Biochemist: The target is a DUF2442 domain-containing protein from Coriobacteriia, possibly just one domain of it. Our starting binder is an 84-residue minibinder.

Target: MEFEYVPAVVQAVAGPNKTVFAYFSDGKITQIDIKPKISRGGVFAALEDDSFFANALTVLNGTVAWDVSGHFDPSNCIDVDPYVVYEAPIAADPLVDAAA

Starting binder: GELEDFYSEEIAKRLAIRAIYTLSSVLGVDERSLSVEGADVEDDVVYVYVSYGDDLYVVSLEVLSDDLDSPEFVNRHRPERVRR

Computed backbone of the complex, before any changes:
């Protein structure tokens, strides 16, 4: 199998309506909608809690993740396929506008 | 077996990338030093075998969806070195 590595997520910022802005190492910013994953349930159901969604959000495994253990454990987290995050809609940097 | 025995080429590529990135993160090594050697699927867990030099590791990803065209996966297990 041939495969191409995607750029890694270097920063994740919680957005409105269960979205996440992901900043990639190549400079791309995407905004991924997490609502479909929450609706499927399982481990993603925990993200329905607005406090957990915003406060546990971090970067692990080169992607958007939520820290379950409190120790930023890459093998015990809720993470999103980095390919899926990279292919999400391109977004403008939400933090630049906040400075204005 | 191989990831393509269980999933489409596109999904197998995504799983390979995820397994590589997880092990790279855990070991603190460059992802280009890692190679996928095979996989098995059992009881809603995908076991991806990844080599680092002479060592072989298994990266376990839990399957959150039965939809083979749009599967969801999550890291729930620390990669383990496979005994030789």
């Amino acid at each position: 199998m041939e495969f191409e590595y995607v750029p890694a997520v270097v920063q994740a910022v919680a957005g409105p309506n269960k979205t996440v802005f992901a900043y990639f190492s190549d400079g791309k910013i995407t905004q991924i909608d997490i609502k479909p994953k929450i609706s499927r349930g399982g481990v993603f159901a925990a993200l329905e809690d607005d406090s957990f969604f915003a406060n546990a959000l971090t970067v692990l495994n080169g992607t958007v993740a939520w820290d379950v253990s409190g120790h930023f454990d890459p093998s015990n987290c809720i993470d999103v396929d980095p390919y899926v995050v990279y292919e999400a809609p391109i977004a403008a940097d939400p933090l630049v506008d906040a400075a204005a | 077996g191989e990831l393509e025995d269980f999933y489409s080429e596109e999904i197998a590529k995504r799983l390979a990338i995820r397994a590589i990135y997880t092990l790279s993160s855990v070991l603190g090594v460059d992802e280009r030093s890692l190679s996928v050697e095979g996989a098995d699927v059992e009881d809603d867990v995908v076991y991806v075998y990844v080599s680092y030099g002479d060592d072989l590791y298994v990266v376990s990803l839990e399957v959150l969806s039965d939809d083979l065209d749009s599967p969801e996966f999550v890291n729930r297990h620390r990669p383990e070195r496979v005994r030789r």

Where does it sit?

Structural biologist: The binder's first helix lies across the target's Phe3, Tyr5, Pro74 and the stretch from Asp79 to Tyr83, while its loops reach the target's Lys37, Arg40, Val43 and Phe44. All structures and outcomes here are computed, and none has been checked by experiment.

Biochemist: Each trial mutates the incumbent, the best binder so far. What comes of K13R, E72D and H77F?

Structural biologist: Predicted affinity holds steady, so the starting design stays. The shorter Asp72 keeps the salt bridges to the target's Lys37 and Arg40. Binder Arg13 only grazes target Phe3, which lysine rested against, and binder position 77 loses its backbone hydrogen bond to target Ser75.

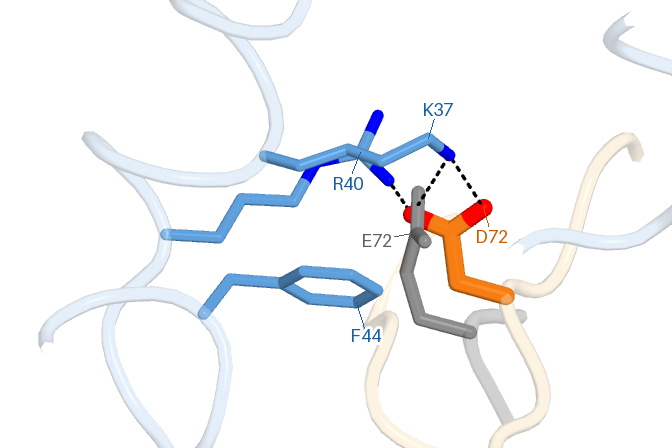
E72D beside target Lys37, Arg40 and Phe44, with the old side chain gray, the new one orange and target residues blue. Each close-up shows one of several predicted models, with close polar atoms joined by dashes; only those that persist from model to model count as bonds in the text.

Biochemist: And R18Q with R32E?

Structural biologist: They are expected to hurt, and no reliable complex emerges. The binder's helical Arg18 paired with target Asp79 and lay against Asp81 and Pro82, whereas its Arg32 only brushed target Tyr5. Losing a positive charge beside two aspartates is the likelier cause.

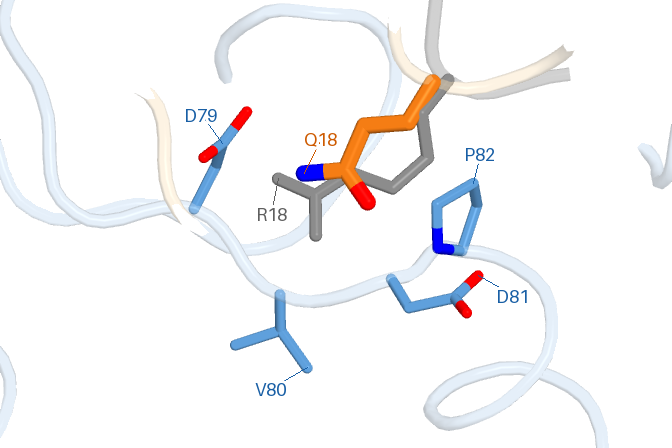
R18Q with target Asp79, Val80, Asp81 and Pro82.

Biochemist: What about E31L and F73Y?

Structural biologist: The prediction is level, and neither is kept. Binder loop residue 31 gives up its backbone hydrogen bond and packing with target Tyr5, and residue 73 its faint touch on target Asp79. Those contacts seem dispensable.

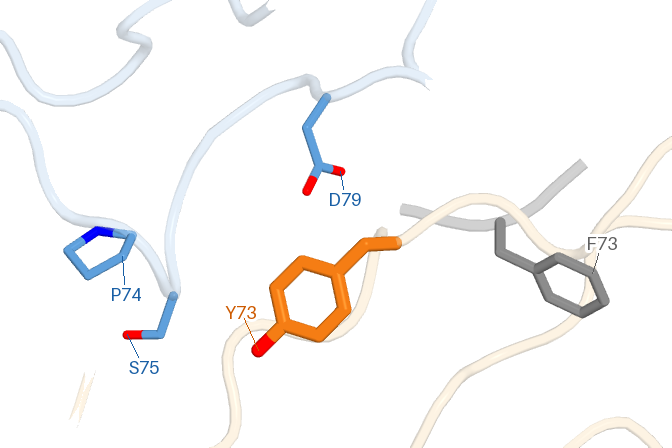
F73Y near target Pro74, Ser75 and Asp79.

Biochemist: Suppose we combine E31P, S70D and E72D.

Structural biologist: Again there is no predicted change. Binder Pro31 preserves the contacts with target Tyr5, and Asp70 skims target Arg40 as serine did. This time the binder's Asp72 forms no salt bridges, and the contacts don't explain why that costs nothing.

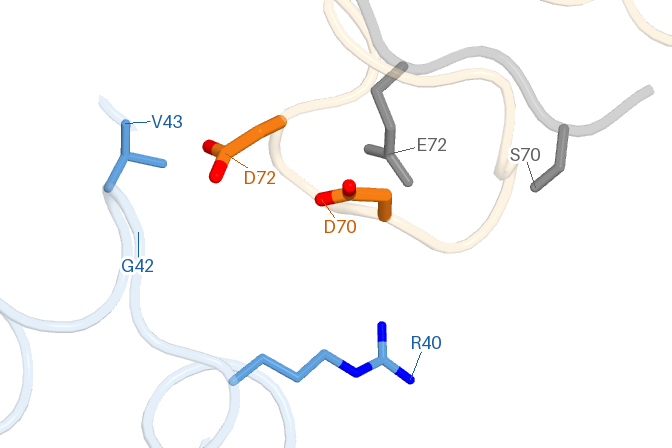
E72D and S70D near target Arg40, Gly42 and Val43, with the old binder laid onto the new pose.

Biochemist: How do E4W and E72A fare?

Structural biologist: Predicted affinity falls, leaving the placement uncertain. Alanine cannot pair with the target's Lys37 and Arg40 as binder Glu72 did. Tryptophan also adds bulk where binder Glu4 met target Met1, so either could be responsible.

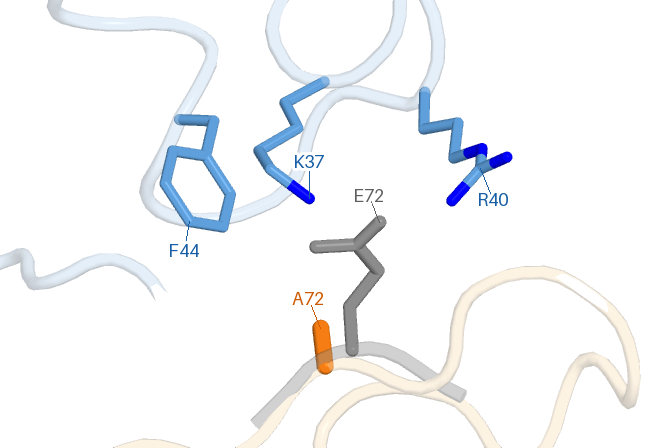
E72A facing target Lys37, Arg40 and Phe44.

Biochemist: Take I17H, E72D and N75M.

Structural biologist: That comes out behind in the prediction, without a dependable structure. Binder Ile17 offered target Phe3 a nonpolar surface, and binder Asn75 hydrogen-bonded to target Asp79. Since E72D has been tolerated, I suspect the more polar histidine or the methionine.

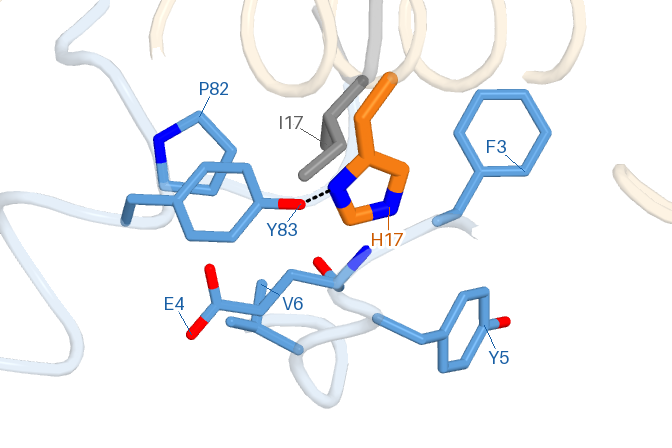
I17H among target Phe3, Glu4, Tyr5, Val6, Pro82 and Tyr83.

Biochemist: What happens with K13R, R32S and N75Q?

Structural biologist: A predicted loss, with no trustworthy pose. K13R was tolerated earlier, and binder Arg32 hardly met the target. Glutamine's extra length might spoil the hydrogen bonding of binder Asn75 to target Asp79, but that is an inference.

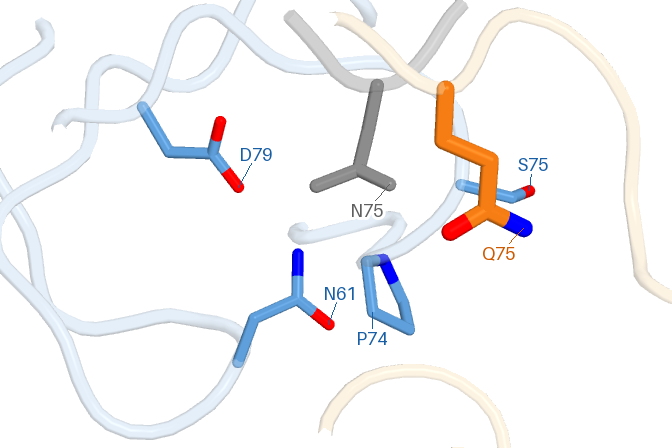
N75Q near target Asn61, Pro74, Ser75 and Asp79.

Biochemist: Now T22H, V26I and E72D.

Structural biologist: Predicted affinity rises, and this becomes the incumbent. On the binder's helix, Thr22 scarcely reached the target, but His22 hydrogen-bonds to target Asn61 and Ser75 and lies against Pro74. Binder Ile26 keeps valine's contact with that proline, while Asp72 holds both salt bridges and meets target Phe44. Histidine, a ring with polar nitrogens, plausibly contributes most, though it isn't tested alone.

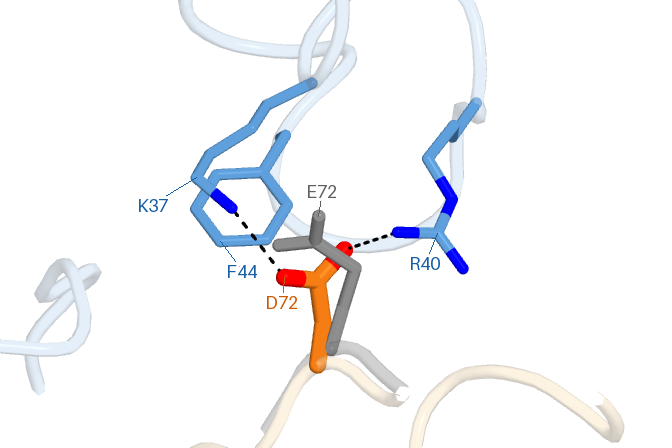
E72D with target Lys37, Arg40 and Phe44.

Biochemist: From there, H22S, I26L and F73K?

Structural biologist: We get a large predicted loss and no credible complex. Serine is probably too short to span the target's Asn61, Pro74 and Ser75 as binder His22 did. Leucine also reshapes the contact with target Pro74, and lysine adds charge at a marginal binder position.

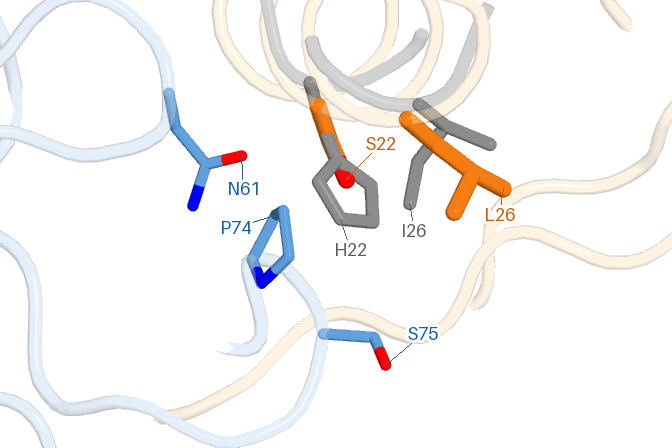
H22S and I26L beside target Asn61, Pro74 and Ser75.

Biochemist: And E10L, E31Q and F73L?

Structural biologist: They tie in the prediction, so the incumbent stands. The binder's helical Leu10 settles against target Tyr83, but its Gln31 loses glutamate's hydrogen bond to target Tyr5, and its Leu73 makes no lasting contact. These changes may cancel or simply matter little.

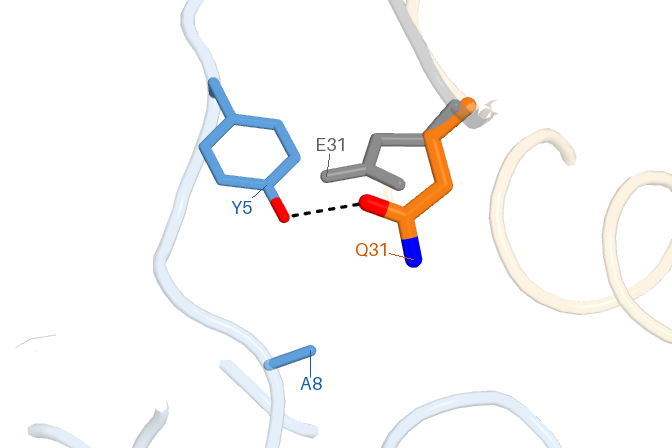
E31Q near target Tyr5 and Ala8.

Biochemist: What do R14Q, R76A and P79L do?

Structural biologist: Predicted affinity falls steeply, and the binder has no clear placement. Its helical Arg14 formed a salt bridge with target Asp81 and leaned on Tyr83, while its Arg76 and Pro79 were peripheral. The missing charge pair is my suspect, although replacing proline could also alter the loop.

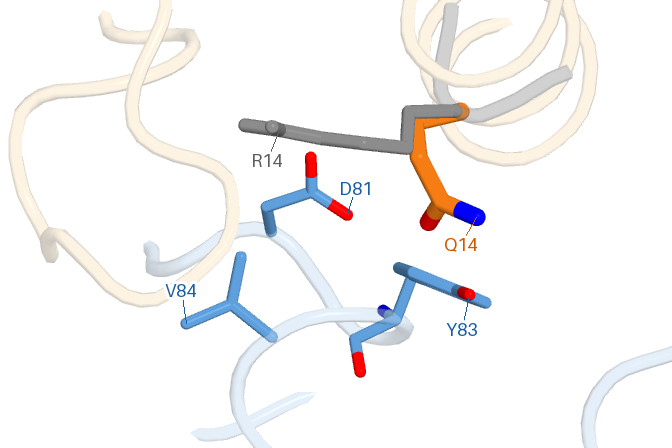
R14Q with target Asp81, Tyr83 and Val84, the variant laid onto the earlier design's pose.

Biochemist: Consider A12G, D72N and R78S.

Structural biologist: That is expected to be a weaker binder. Its Asn72 resembles aspartate in size but lacks the charge, and the salt bridges to target Lys37 and Arg40 disappear. Binder Ser70 also loses a backbone hydrogen bond to Arg40. The other two binder positions had only glancing contacts, though glycine may loosen the helix.

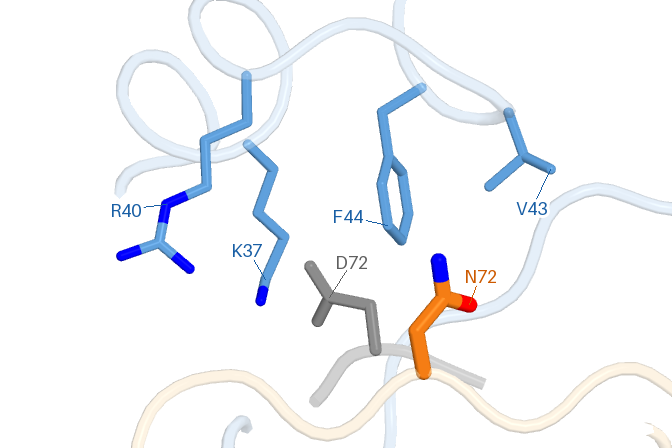
D72N near target Lys37, Arg40, Val43 and Phe44.

Biochemist: How about R18A with V74E?

Structural biologist: The pair is expected to hurt badly, and the docking is unresolved. Binder Arg18 again loses the means to pair with target Asp79. Binder Glu74 also brings a charge near the target's nonpolar Val43, so the blame may be shared.

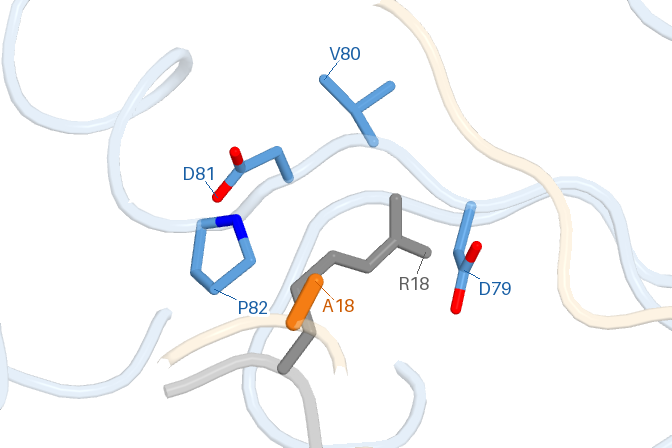
R18A with target Asp79, Val80, Asp81 and Pro82.

Biochemist: What of H22T, I26V and N75F?

Structural biologist: They come out far behind in the prediction, with no reliable arrangement. Two mutations restore the starting helix, removing binder His22 and its hydrogen bonds to target Asn61 and Ser75. Binder Asn75 was only lightly engaged in the incumbent, and phenylalanine's effect can't be separated here.

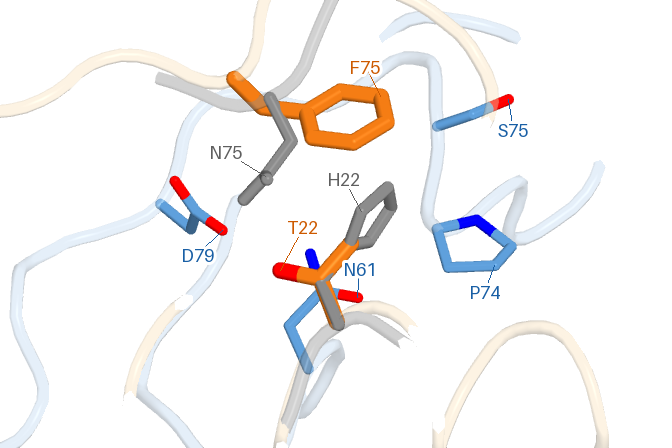
H22T and N75F near target Asn61, Pro74, Ser75 and Asp79.

Biochemist: Then S25D, D43G, S70D and N75F?

Structural biologist: A predicted gain, and all four carry forward. Binder Asp70 forms salt bridges with target Lys37 and Arg40, and Phe75 rests on target Asn61. Binder Asp25 keeps serine's hydrogen bond to the Asn61 backbone and its contact with target Pro74, while Gly43 stays off the interface. So phenylalanine can fit at 75, which points to the helix reversions in the previous trial.

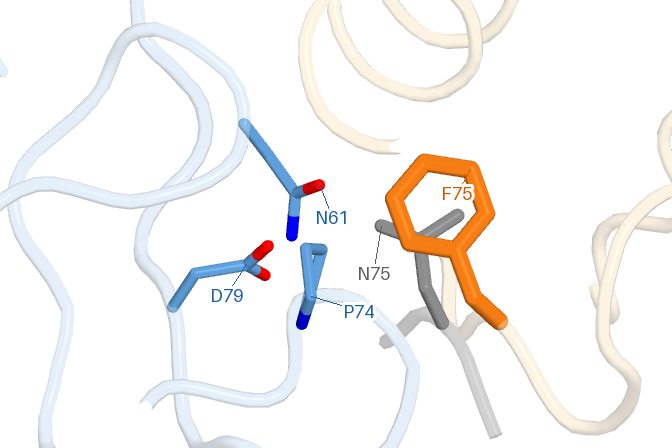
N75F with target Asn61, Pro74 and Asp79.

Biochemist: What follows from E4D, R18A, D70Q and F75Y?

Structural biologist: Predicted affinity drops sharply, and the complex is ill defined. The binder loses the charges that paired Arg18 with target Asp79 and Asp70 with target Lys37 and Arg40. Its ring at 75 gains a hydroxyl, and its position 4 had no stable contact. Every trial removing Arg18 has lost ground, though always with other mutations.

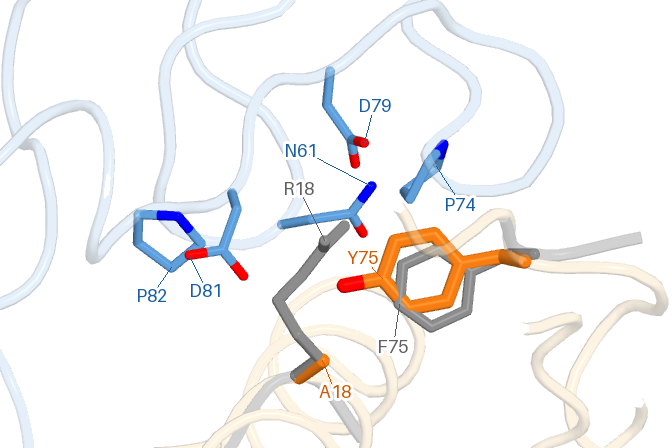
F75Y and R18A near target Asn61, Pro74, Asp79, Asp81 and Pro82, the variant laid onto the earlier design's pose.

Biochemist: And K13E with V63R?

Structural biologist: They are expected to help, giving a new incumbent. Neither new residue holds a contact with the target. Binder Arg14 and Arg18 now nestle against target Asp81, while binder Asp70 trades its salt bridge with target Lys37 for a backbone hydrogen bond to Arg40. The contacts offer no clear explanation.

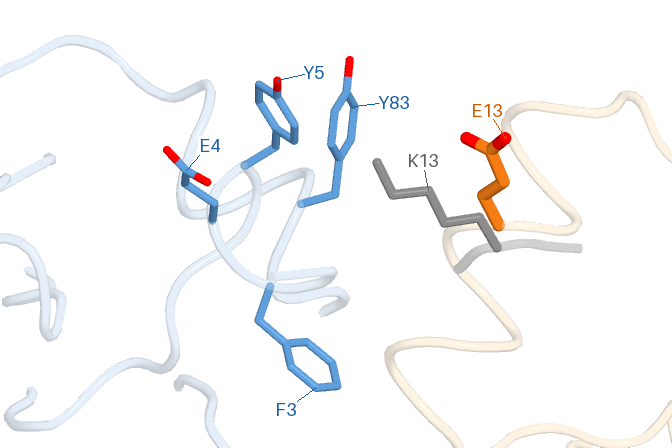
K13E near target Phe3, Glu4, Tyr5 and Tyr83.

Biochemist: What about E2S, L64I and E80R?

Structural biologist: This is expected to be a stronger binder, and it takes over. In a binder loop, Leu64 touched target Val43, whereas Ile64 reaches Phe44 too. Binder Asp72 also fits more closely against target Arg40. Isoleucine's branching may suit this nonpolar patch, though indirect effects from binder Ser2 and Arg80, both out of contact, remain possible.

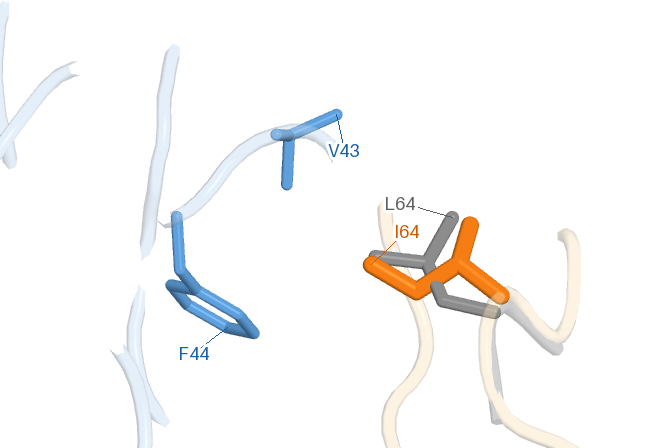
L64I against target Val43 and Phe44.

Biochemist: How do Y21D and R78K turn out?

Structural biologist: The predicted loss is large, with no convincing pose. The binder's helical Tyr21 hydrogen-bonded to the backbone of target Val6 and Ala8 and lay against Ala8 and Gly62. Aspartate has neither that reach nor that ring. Binder Arg78 paired with target Asp73, and since lysine keeps the charge, the tyrosine seems the greater loss.

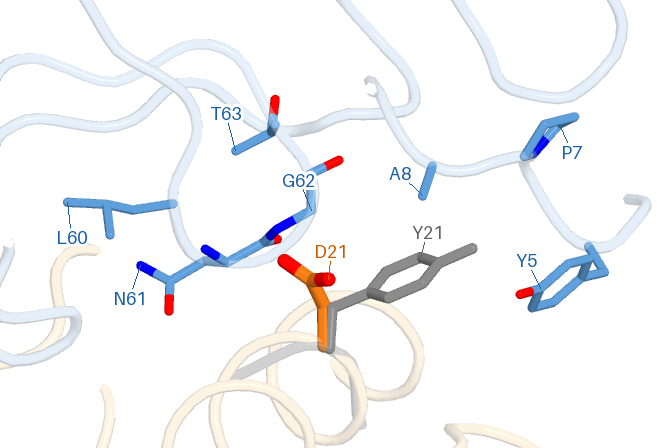
Y21D among target Tyr5, Pro7, Ala8, Leu60, Asn61, Gly62 and Thr63, the variant laid onto the earlier design's pose.

Biochemist: Which design is best overall?

Structural biologist: The incumbent that took in E2S, L64I and E80R. It also carries K13E, T22H, S25D, V26I, D43G, V63R, S70D, E72D and N75F, and comes out far ahead of the start in the prediction, with a confidently modelled interface.

Final binder: GSLEDFYSEEIAERLAIRAIYHLSDILGVDERSLSVEGADVEGDVVYVYVSYGDDLYVVSLERISDDLDDPDFVFRHRPRRVRR

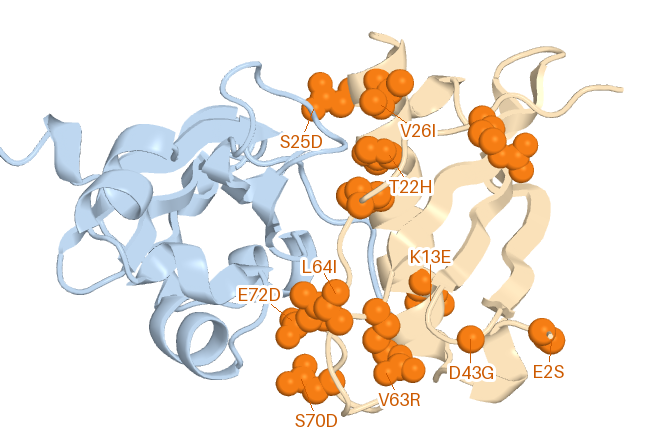
The final complex, with the target pale blue, the binder pale orange and side chains that differ from the start as orange spheres.

Biochemist: So what does this target want?

Structural biologist: On the binder's helix, the predictions favor arginines at 14 and 18 for the target's Asp81 and Asp79, and a nonpolar residue at 17 for its Phe3. They favor tyrosine at 21 to reach the target backbone at Val6 and Ala8, and histidine at 22 to link its Asn61 and Ser75, with binder Asp25 and Ile26 covering target Pro74.

In the binder's loops, they favor isoleucine at 64 for target Val43 and Phe44, and acidic residues at 70 and 72 facing target Lys37 and Arg40. Binder Phe75 fits against target Asn61 and Asp79, and Arg78 complements target Asp73. Binder positions 13 and 31 look forgiving.

Because mutations always came in groups, individual roles remain inferences. Still, the predictions argue against neutralizing the binder's charges at 14, 18 or 72, or replacing its rings at 21 and 22 with small side chains.